Engineer: How does a small helical binder cover a broad, greasy sheet while also satisfying the polar groups around its edge? That is the problem at this site on the CRISPR-associated endoribonuclease Cas2.

The target sequence is: MLTGYRLMWMVVMFDLPVITKAERKAATGFRNALLDVGFQMSQFSVYLRFCTSQAQVDTLCRQVEQALPAGGKVHIFQFTDKQYERAISFHGRSRQPAQKAPDQFDLF

The starting minibinder, 87 residues long, is: SKEKIMKLLNSTIAKNPSEIFKDLIKAVKPSEEEKKKVRKEVKKILKEEKDPKERAEKLFKLMKKVVKKNGKSMFEVYVVIFKKLLS

Folding the sequences together gives this model.
Amino acid sequence: MLTGYRLMWMVVMFDLPVITKAERKAATGFRNALLDVGFQMSQFSVYLRFCTSQAQVDTLCRQVEQALPAGGKVHIFQFTDKQYERAISFHGRSRQPAQKAPDQFDLF
Amino acid sequence: SKEKIMKLLNSTIAKNPSEIFKDLIKAVKPSEEEKKKVRKEVKKILKEEKDPKERAEKLFKLMKKVVKKNGKSMFEVYVVIFKKLLS
Repeated sequence: MLTGYRLMWMVVMFDLPVITKAERKAATGFRNALLDVGFQMSQFSVYLRFCTSQAQVDTLCRQVEQALPAGGKVHIFQFTDKQYERAISFHGRSRQPAQKAPDQFDLF
Repeated sequence: SKEKIMKLLNSTIAKNPSEIFKDLIKAVKPSEEEKKKVRKEVKKILKEEKDPKERAEKLFKLMKKVVKKNGKSMFEVYVVIFKKLLS
């Protein structure tokens, strides 16, 4: 019974300076802060957490912001289970090969 | 959770390969020479690999190669893919 709940995932992605010893220590501290509030490492610089309300998301965003070391880049993304299922479906979405034929690959 | 994220990344790439690489090029700004090489490699993967999952995995590896060669990190790869996912 989750009436009024907003079920979503939070993803934290970062690129932190790690040239000096102080920078490496700060980067480790940030990763530990994410673990402390319930994120799990998915990839080296990508941490994931399931959330059950917007209030929880807002709180976690503040905690991530407070832990952010100087000089780093951080992106926080939010997505729902429906966005996840739509994104991983290969059969439910047309590739539009007739509409985006080979010339599409030459445009970048 | 590793598997969940990798599925999401691979699926997003597979559905939007040209757009993903266009945005990666904007973020990384490789030389025109490297841009041509990347374009050729993307075209080759799309022609030769028919399985969408294997195709996406090869494209992801190419993104990784591009950022590494240009002194950028996987952060750029993840941001490009997730922005496309949520657009």

Analyst: Every effect on binding described here is a computational judgment of a predicted interface, so neither structures nor outcomes are measured. In the starting model, binder helices 1 and 5 lie against the target's strands, and helix 1 also follows the target from Y84 to F90. Binder helices 2 and 3 surround the target's last residue, F108. Each candidate is compared with the reference, the best design so far, and replacements are always in the binder.

Engineer: What happens with R39→G and V42→L in helix 3, plus L86→Y in helix 5?

Analyst: They are expected to hurt binding, so the start remains the reference. Binder R39 and V42 both touch target F108, and R39 also hydrogen-bonds to its backbone and lies against target D106. Neither successor keeps a steady contact. Y86 stays on target F77 and adds a hydrogen bond to the target's Q78 backbone, apparently too little compensation.

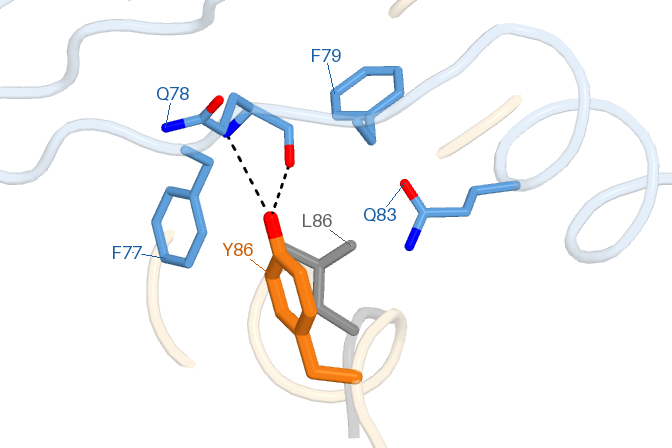
L86→Y beside target F77, Q78, F79 and Q83, with the old side chain gray, the new one orange and target residues blue. Dashes in these pictures mark polar contacts in a single prediction; the text goes by what most predictions agree on, which may be fewer bonds.

Engineer: And F82→M alone, in helix 5?

Analyst: Predicted binding is essentially unchanged, and the reference stays. The phenylalanine covers V11, M13, F77 and F79 on the target's sheet, and methionine reaches all but V11. A flexible, nonpolar chain seems able to stand in for the ring.

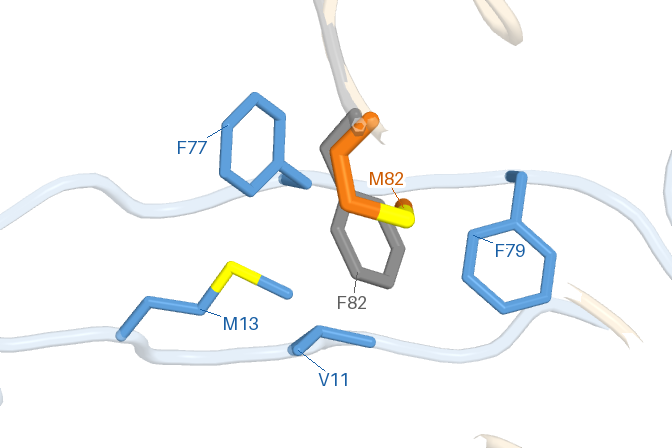
F82→M among target V11, M13, F77 and F79.

Engineer: How about K2→L and K7→N in helix 1, with P52→F in helix 4?

Analyst: This candidate is predicted to diminish binding and is dropped. Binder position 2 still touches target S42, position 7 still only grazes the target, and F52 adds target S94 to the proline's contact with target F90. These contacts do not explain the decline.

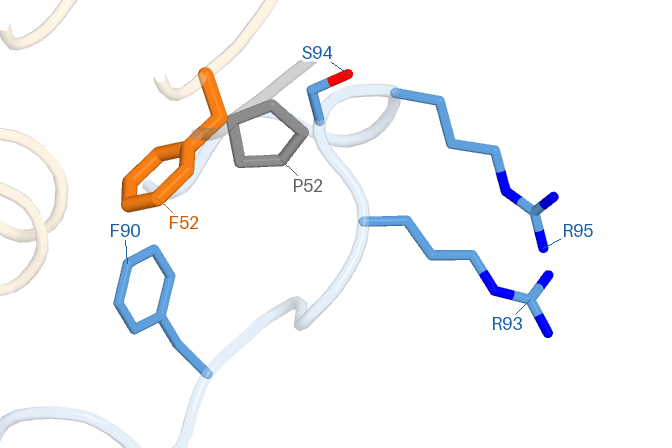
P52→F near target F90, R93, S94 and R95.

Engineer: What do I5→M, F82→W and L86→H do together?

Analyst: They are expected to hurt badly, and are not kept. In the reference, I5 in helix 1 rests on target S42 and L48, while binder F82 and L86 share target F77. The candidate cannot be placed with confidence. Tryptophan may be too bulky or histidine too polar, but no replacement is isolated.

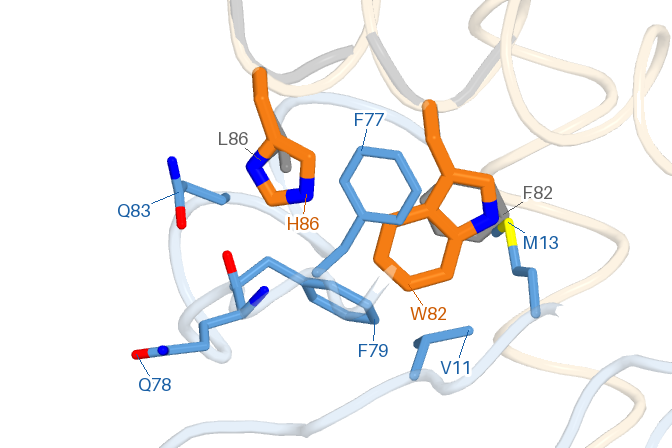
F82→W and L86→H laid onto the reference pose, near target V11, M13, F77 and F79.

Engineer: Suppose F82→I comes with E19→Y in helix 2 and R55→E in helix 4.

Analyst: That is predicted to diminish binding sharply, so the reference holds. No reliable bound arrangement emerges. Binder E19 and R55 have no steady target contact, which suggests that branched isoleucine fits the sheet poorly, although the charge changes could also disturb the binder's own fold.

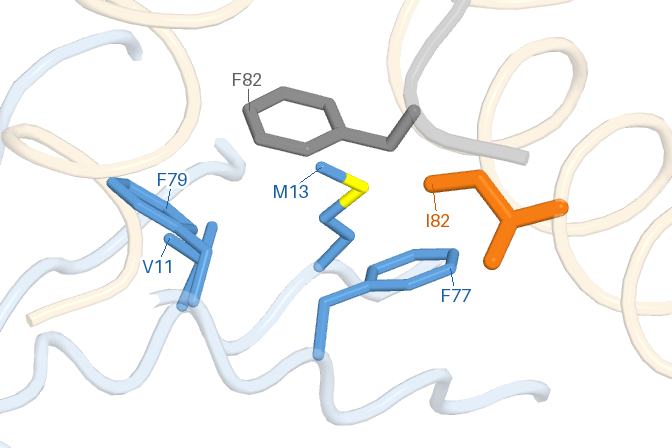
F82→I laid onto the reference pose, with target V11, M13, F77 and F79.

Engineer: What about S1→A at the amino terminus?

Analyst: It is expected to make little difference and is not adopted. The hydrogen bond to target S42 comes from the binder's backbone, so alanine makes it just as serine does.

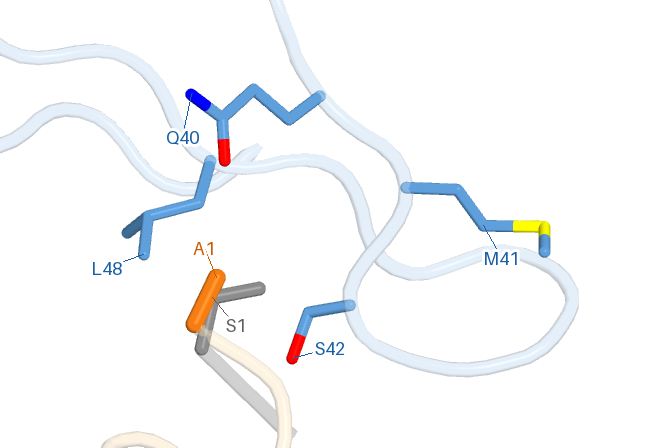
S1→A beside target Q40, M41, S42 and L48.

Engineer: And R55→K?

Analyst: The predicted effect is neutral, leaving the reference in place. Both side chains are positive, and neither makes a lasting contact with the target from helix 4.

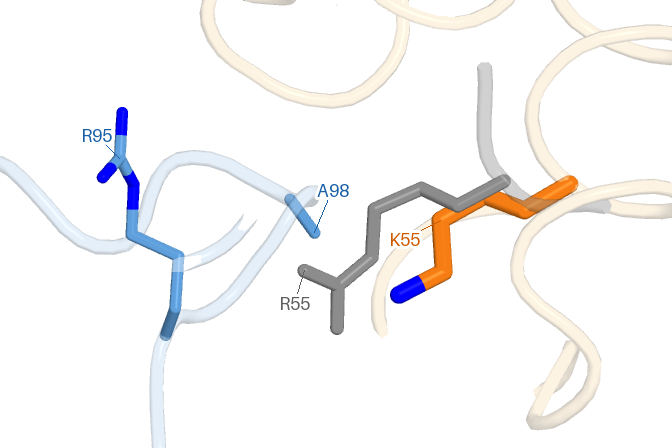
R55→K with target R95 and A98.

Engineer: Take L8→F in helix 1, together with R39→K and F82→R.

Analyst: The combination is expected to hurt severely and is discarded. Binder L8 normally sits against target F79 and Y84, R39 against the target's tail, and F82 on its sheet. The new pose is too uncertain to read. Burying arginine's charge among nonpolar side chains is a plausible cause, as is crowding at position 8.

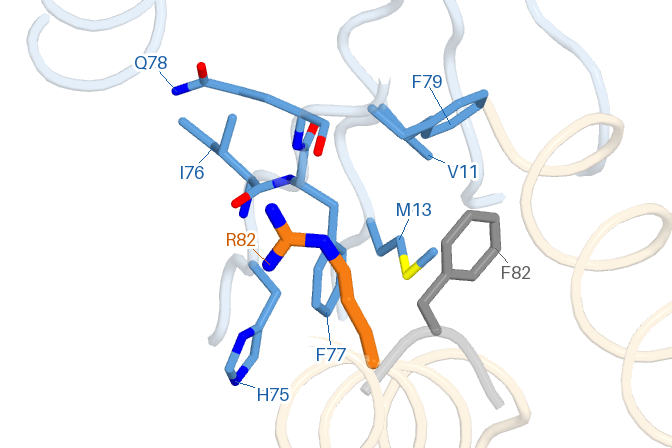
F82→R laid onto the reference pose, near target V11, M13, H75, F77 and F79.

Engineer: How does K35→F in helix 3 fare?

Analyst: It is predicted to diminish binding, so lysine stays. Either side chain touches target F108, and the contacts leave the loss unexplained. Placing a ring beside another ring does not guarantee a gain.

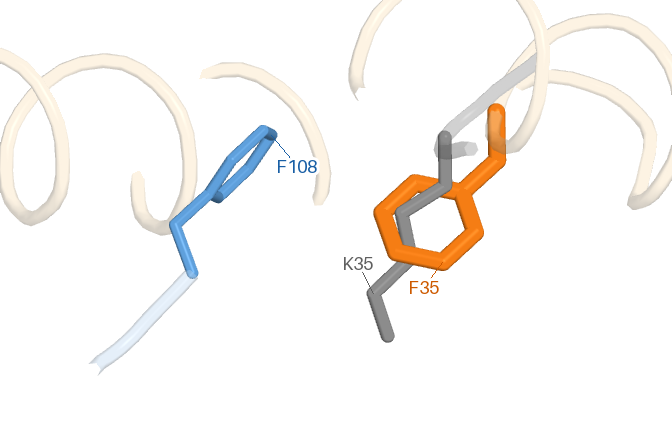
K35→F beside target F108.

Engineer: What follows from K15→V, F82→E and L86→V?

Analyst: These are expected to hurt greatly, and none is retained. K15 in helix 1 hydrogen-bonds to the target backbone at R86, A87 and S89, which a valine side chain cannot do. Glutamate would bring charge onto the greasy sheet, and V86 has less reach toward target F77. Without a trustworthy pose, each remains a suspect.

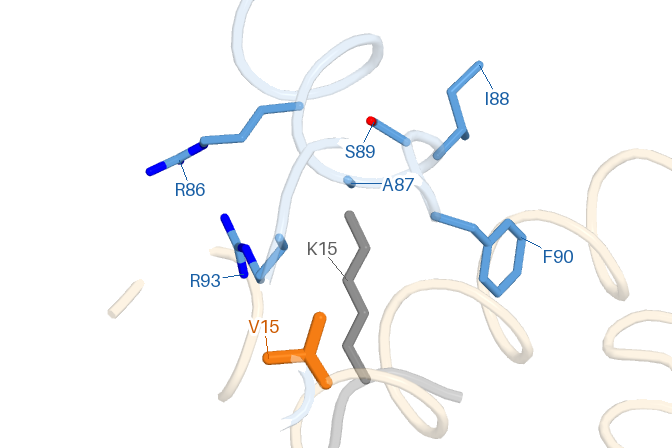
K15→V laid onto the reference pose, beside target R86, A87, S89 and F90.

Engineer: What about K4→I in helix 1?

Analyst: It is predicted to boost binding, and this candidate becomes the reference. Lysine lies against target W9 and Y84, while isoleucine keeps both and adds target L48. Neighboring binder I5 also gains target V11 and V46, though a contact with target I88 and the hydrogen bond to target F108 disappear. A nonpolar side chain probably suits this aromatic patch because it covers it without pulling a charge away from water.

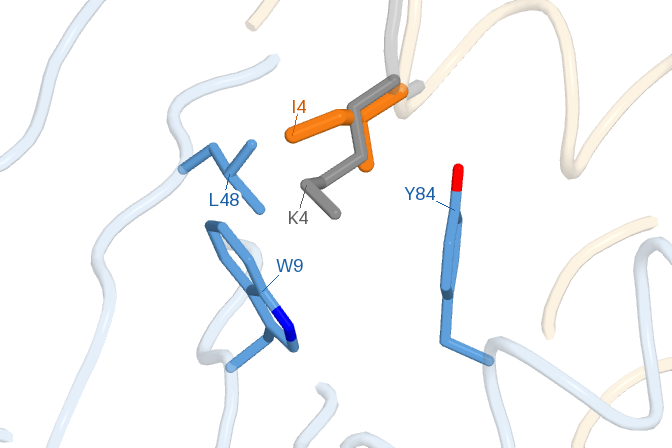
K4→I among target W9, L48 and Y84.

Engineer: From there, consider I4→V, N16→V in the loop after helix 1, and V79→I in helix 5.

Analyst: They are expected to hurt substantially, so the I4 reference stands. V4 keeps the same partners, position 16 stays out of steady contact, and I79 extends from target H75 to M13 and F77. Elsewhere, binder K15 loses its hydrogen bonds to target R86 and A87, and binder S11 leaves target F90. Helix 1 may be displaced, though which replacement would cause that is unclear.

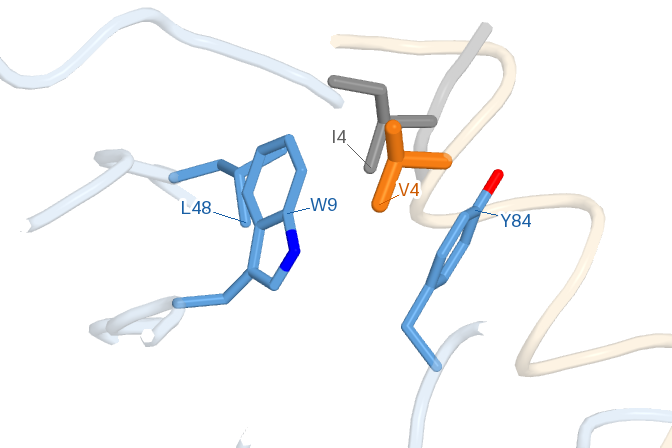
I4→V among target W9, L48 and Y84.

Engineer: And K43→E and L46→V in helix 3, with S73→L just before helix 5?

Analyst: This set is predicted to diminish binding steeply and is left behind. In the reference, K43 brushes target D103, L46 touches target P102, and S73 hydrogen-bonds to target D15. The candidate has no dependable placement. Leucine cannot supply serine's hydroxyl, and glutamate might repel target D103, so lost polar complementarity is a reasonable guess.

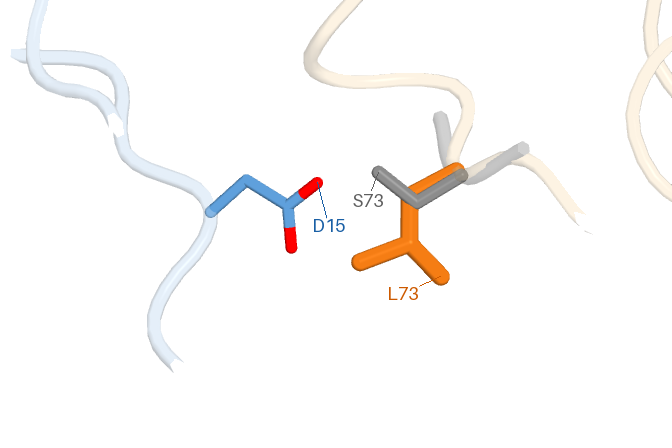
S73→L laid onto the reference pose, beside target D15.

Engineer: What does R39→K do on its own?

Analyst: Binding is expected to stay about level, and the reference is unchanged. Arginine touches target L107 and F108, whereas lysine keeps F108 and hydrogen-bonds to its backbone. Either long, positive side chain appears to suit the target's carboxyl end.

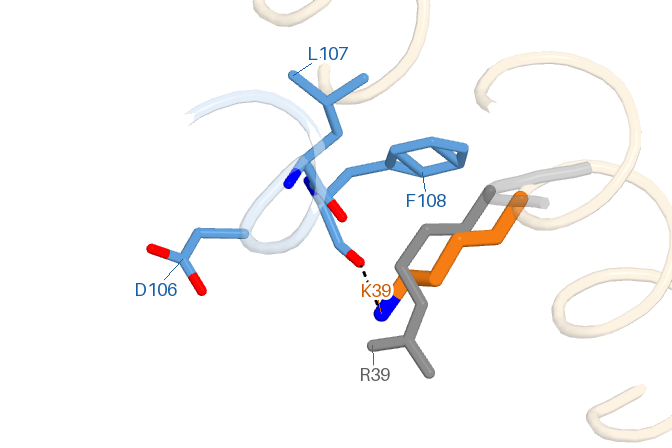
R39→K near target D106, L107 and F108.

Engineer: How about I4→K and V79→K, with S18→D in helix 2?

Analyst: Together they are expected to hurt heavily, and are not carried forward. Charges replace residues that touch the target's W9 patch, H75 and F105, respectively, and no convincing pose remains. The starting design accommodates K4, so V79→K or S18→D probably contributes to a loss this large.

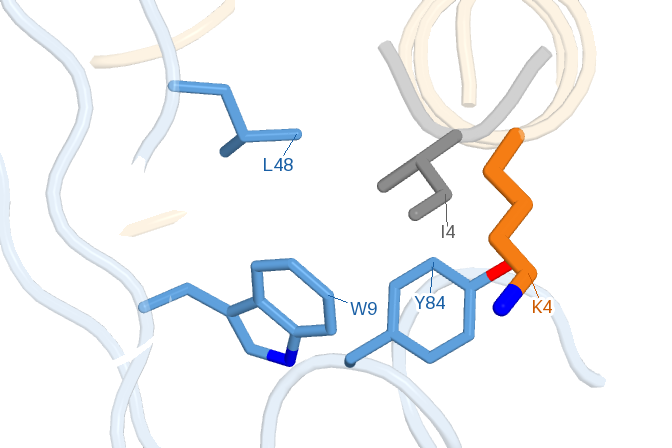
I4→K laid onto the reference pose, with target W9, L48 and Y84.

Engineer: Suppose R39→K is combined with Y78→D and L85→F, both in helix 5.

Analyst: That is expected to help, and all three enter the reference. L85 touches only target A87, while the larger F85 also reaches target F79 and Q83. D78 keeps target M13 but gives up the tyrosine's contacts with target Q43 and V46. K39 again hydrogen-bonds to the target's F108 backbone. Wider coverage by F85 is an appealing explanation, but its contribution cannot be separated from the others.

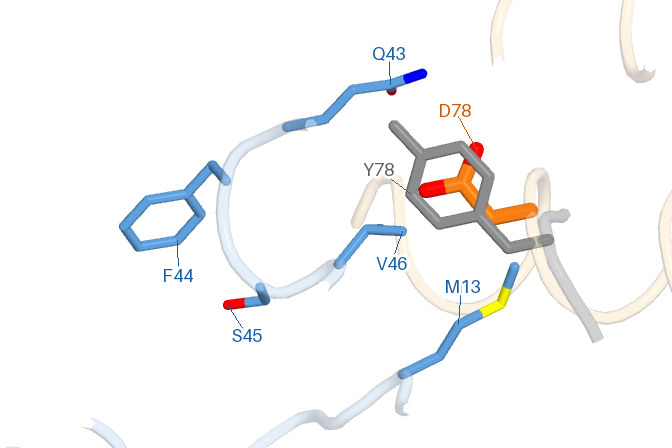
Y78→D near target M13, Q43 and V46.

Engineer: What about S18→G and A27→E in helix 2, along with F82→M?

Analyst: The trio is predicted to boost binding and becomes the reference. Binder position 18 only skims the target's tail before and after, and position 27 has no steady contact. M82 retains target V11, M13 and F77 but loses F79, while binder I5 regains target S42. The contacts offer no clear reason for the gain, and F82→M alone is neutral in the starting design, so it cannot simply take the credit.

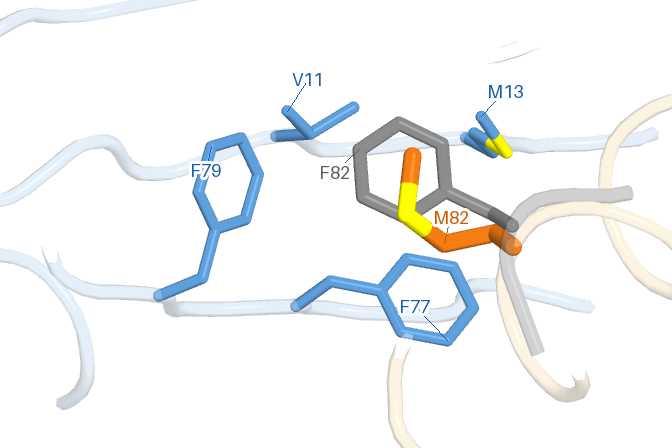
F82→M with target V11, M13, F77 and F79.

Engineer: And I4→Y?

Analyst: No appreciable change in binding is predicted, so isoleucine stays. Tyrosine keeps target W9 and Y84, including the backbone hydrogen bond to Y84, but loses target L48. Its ring seems to provide comparable cover.

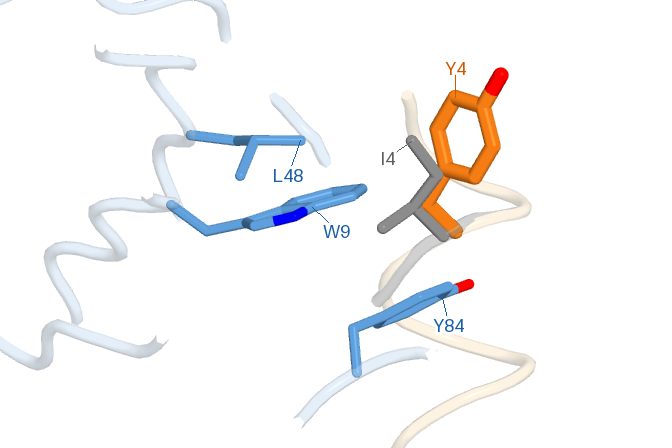
I4→Y among target W9, L48 and Y84.

Engineer: Which design comes out best overall?

Analyst: The one carrying K4→I, S18→G, A27→E, R39→K, Y78→D, F82→M and L85→F. It is predicted to bind far better than the start, and its interface is modelled with confidence.

Its sequence is: SKEIIMKLLNSTIAKNPGEIFKDLIKEVKPSEEEKKKVKKEVKKILKEEKDPKERAEKLFKLMKKVVKKNGKSMFEVDVVIMKKFLS

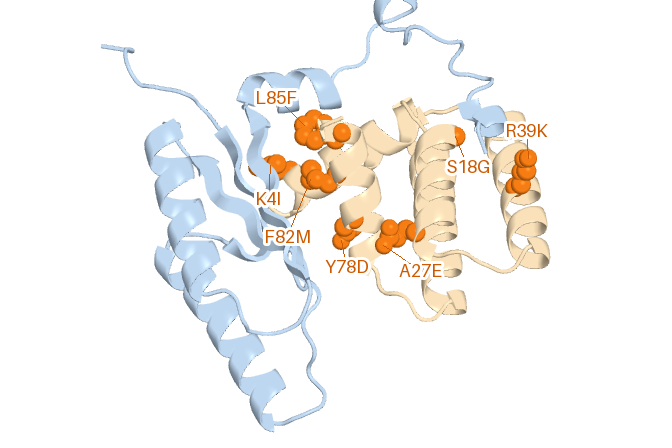
The final complex, with the target pale blue, the binder pale orange and side chains that differ from the start as orange spheres.

Engineer: So what does this target want from a binder?

Analyst: The predictions favor a nonpolar face built from helices 1 and 5. Binder I4, I5 and L8 cover the region around target W9, L48 and Y84. Position 4 gives the clearest lesson, with isoleucine preferred to lysine and tyrosine about as good as isoleucine. Binder F75, V79, M82, F85 and L86 continue across the sheet. Position 82 accepts phenylalanine or methionine, whereas candidates with tryptophan, isoleucine or a charge there all fare far worse, always alongside other replacements.

Around that face, the favored designs keep hydrogen-bond donors: K15 for the target backbone near A87, and lysine or arginine at 39 for target F108, which binder F21, I25 and V42 help enclose. The predictions argue against phenylalanine at 35 and, less directly, against removing those donors, replacing S73 with leucine or putting a charge at 79. Charge is not excluded everywhere, since the best design includes D78, but the favored binders keep it away from the middle of the nonpolar face.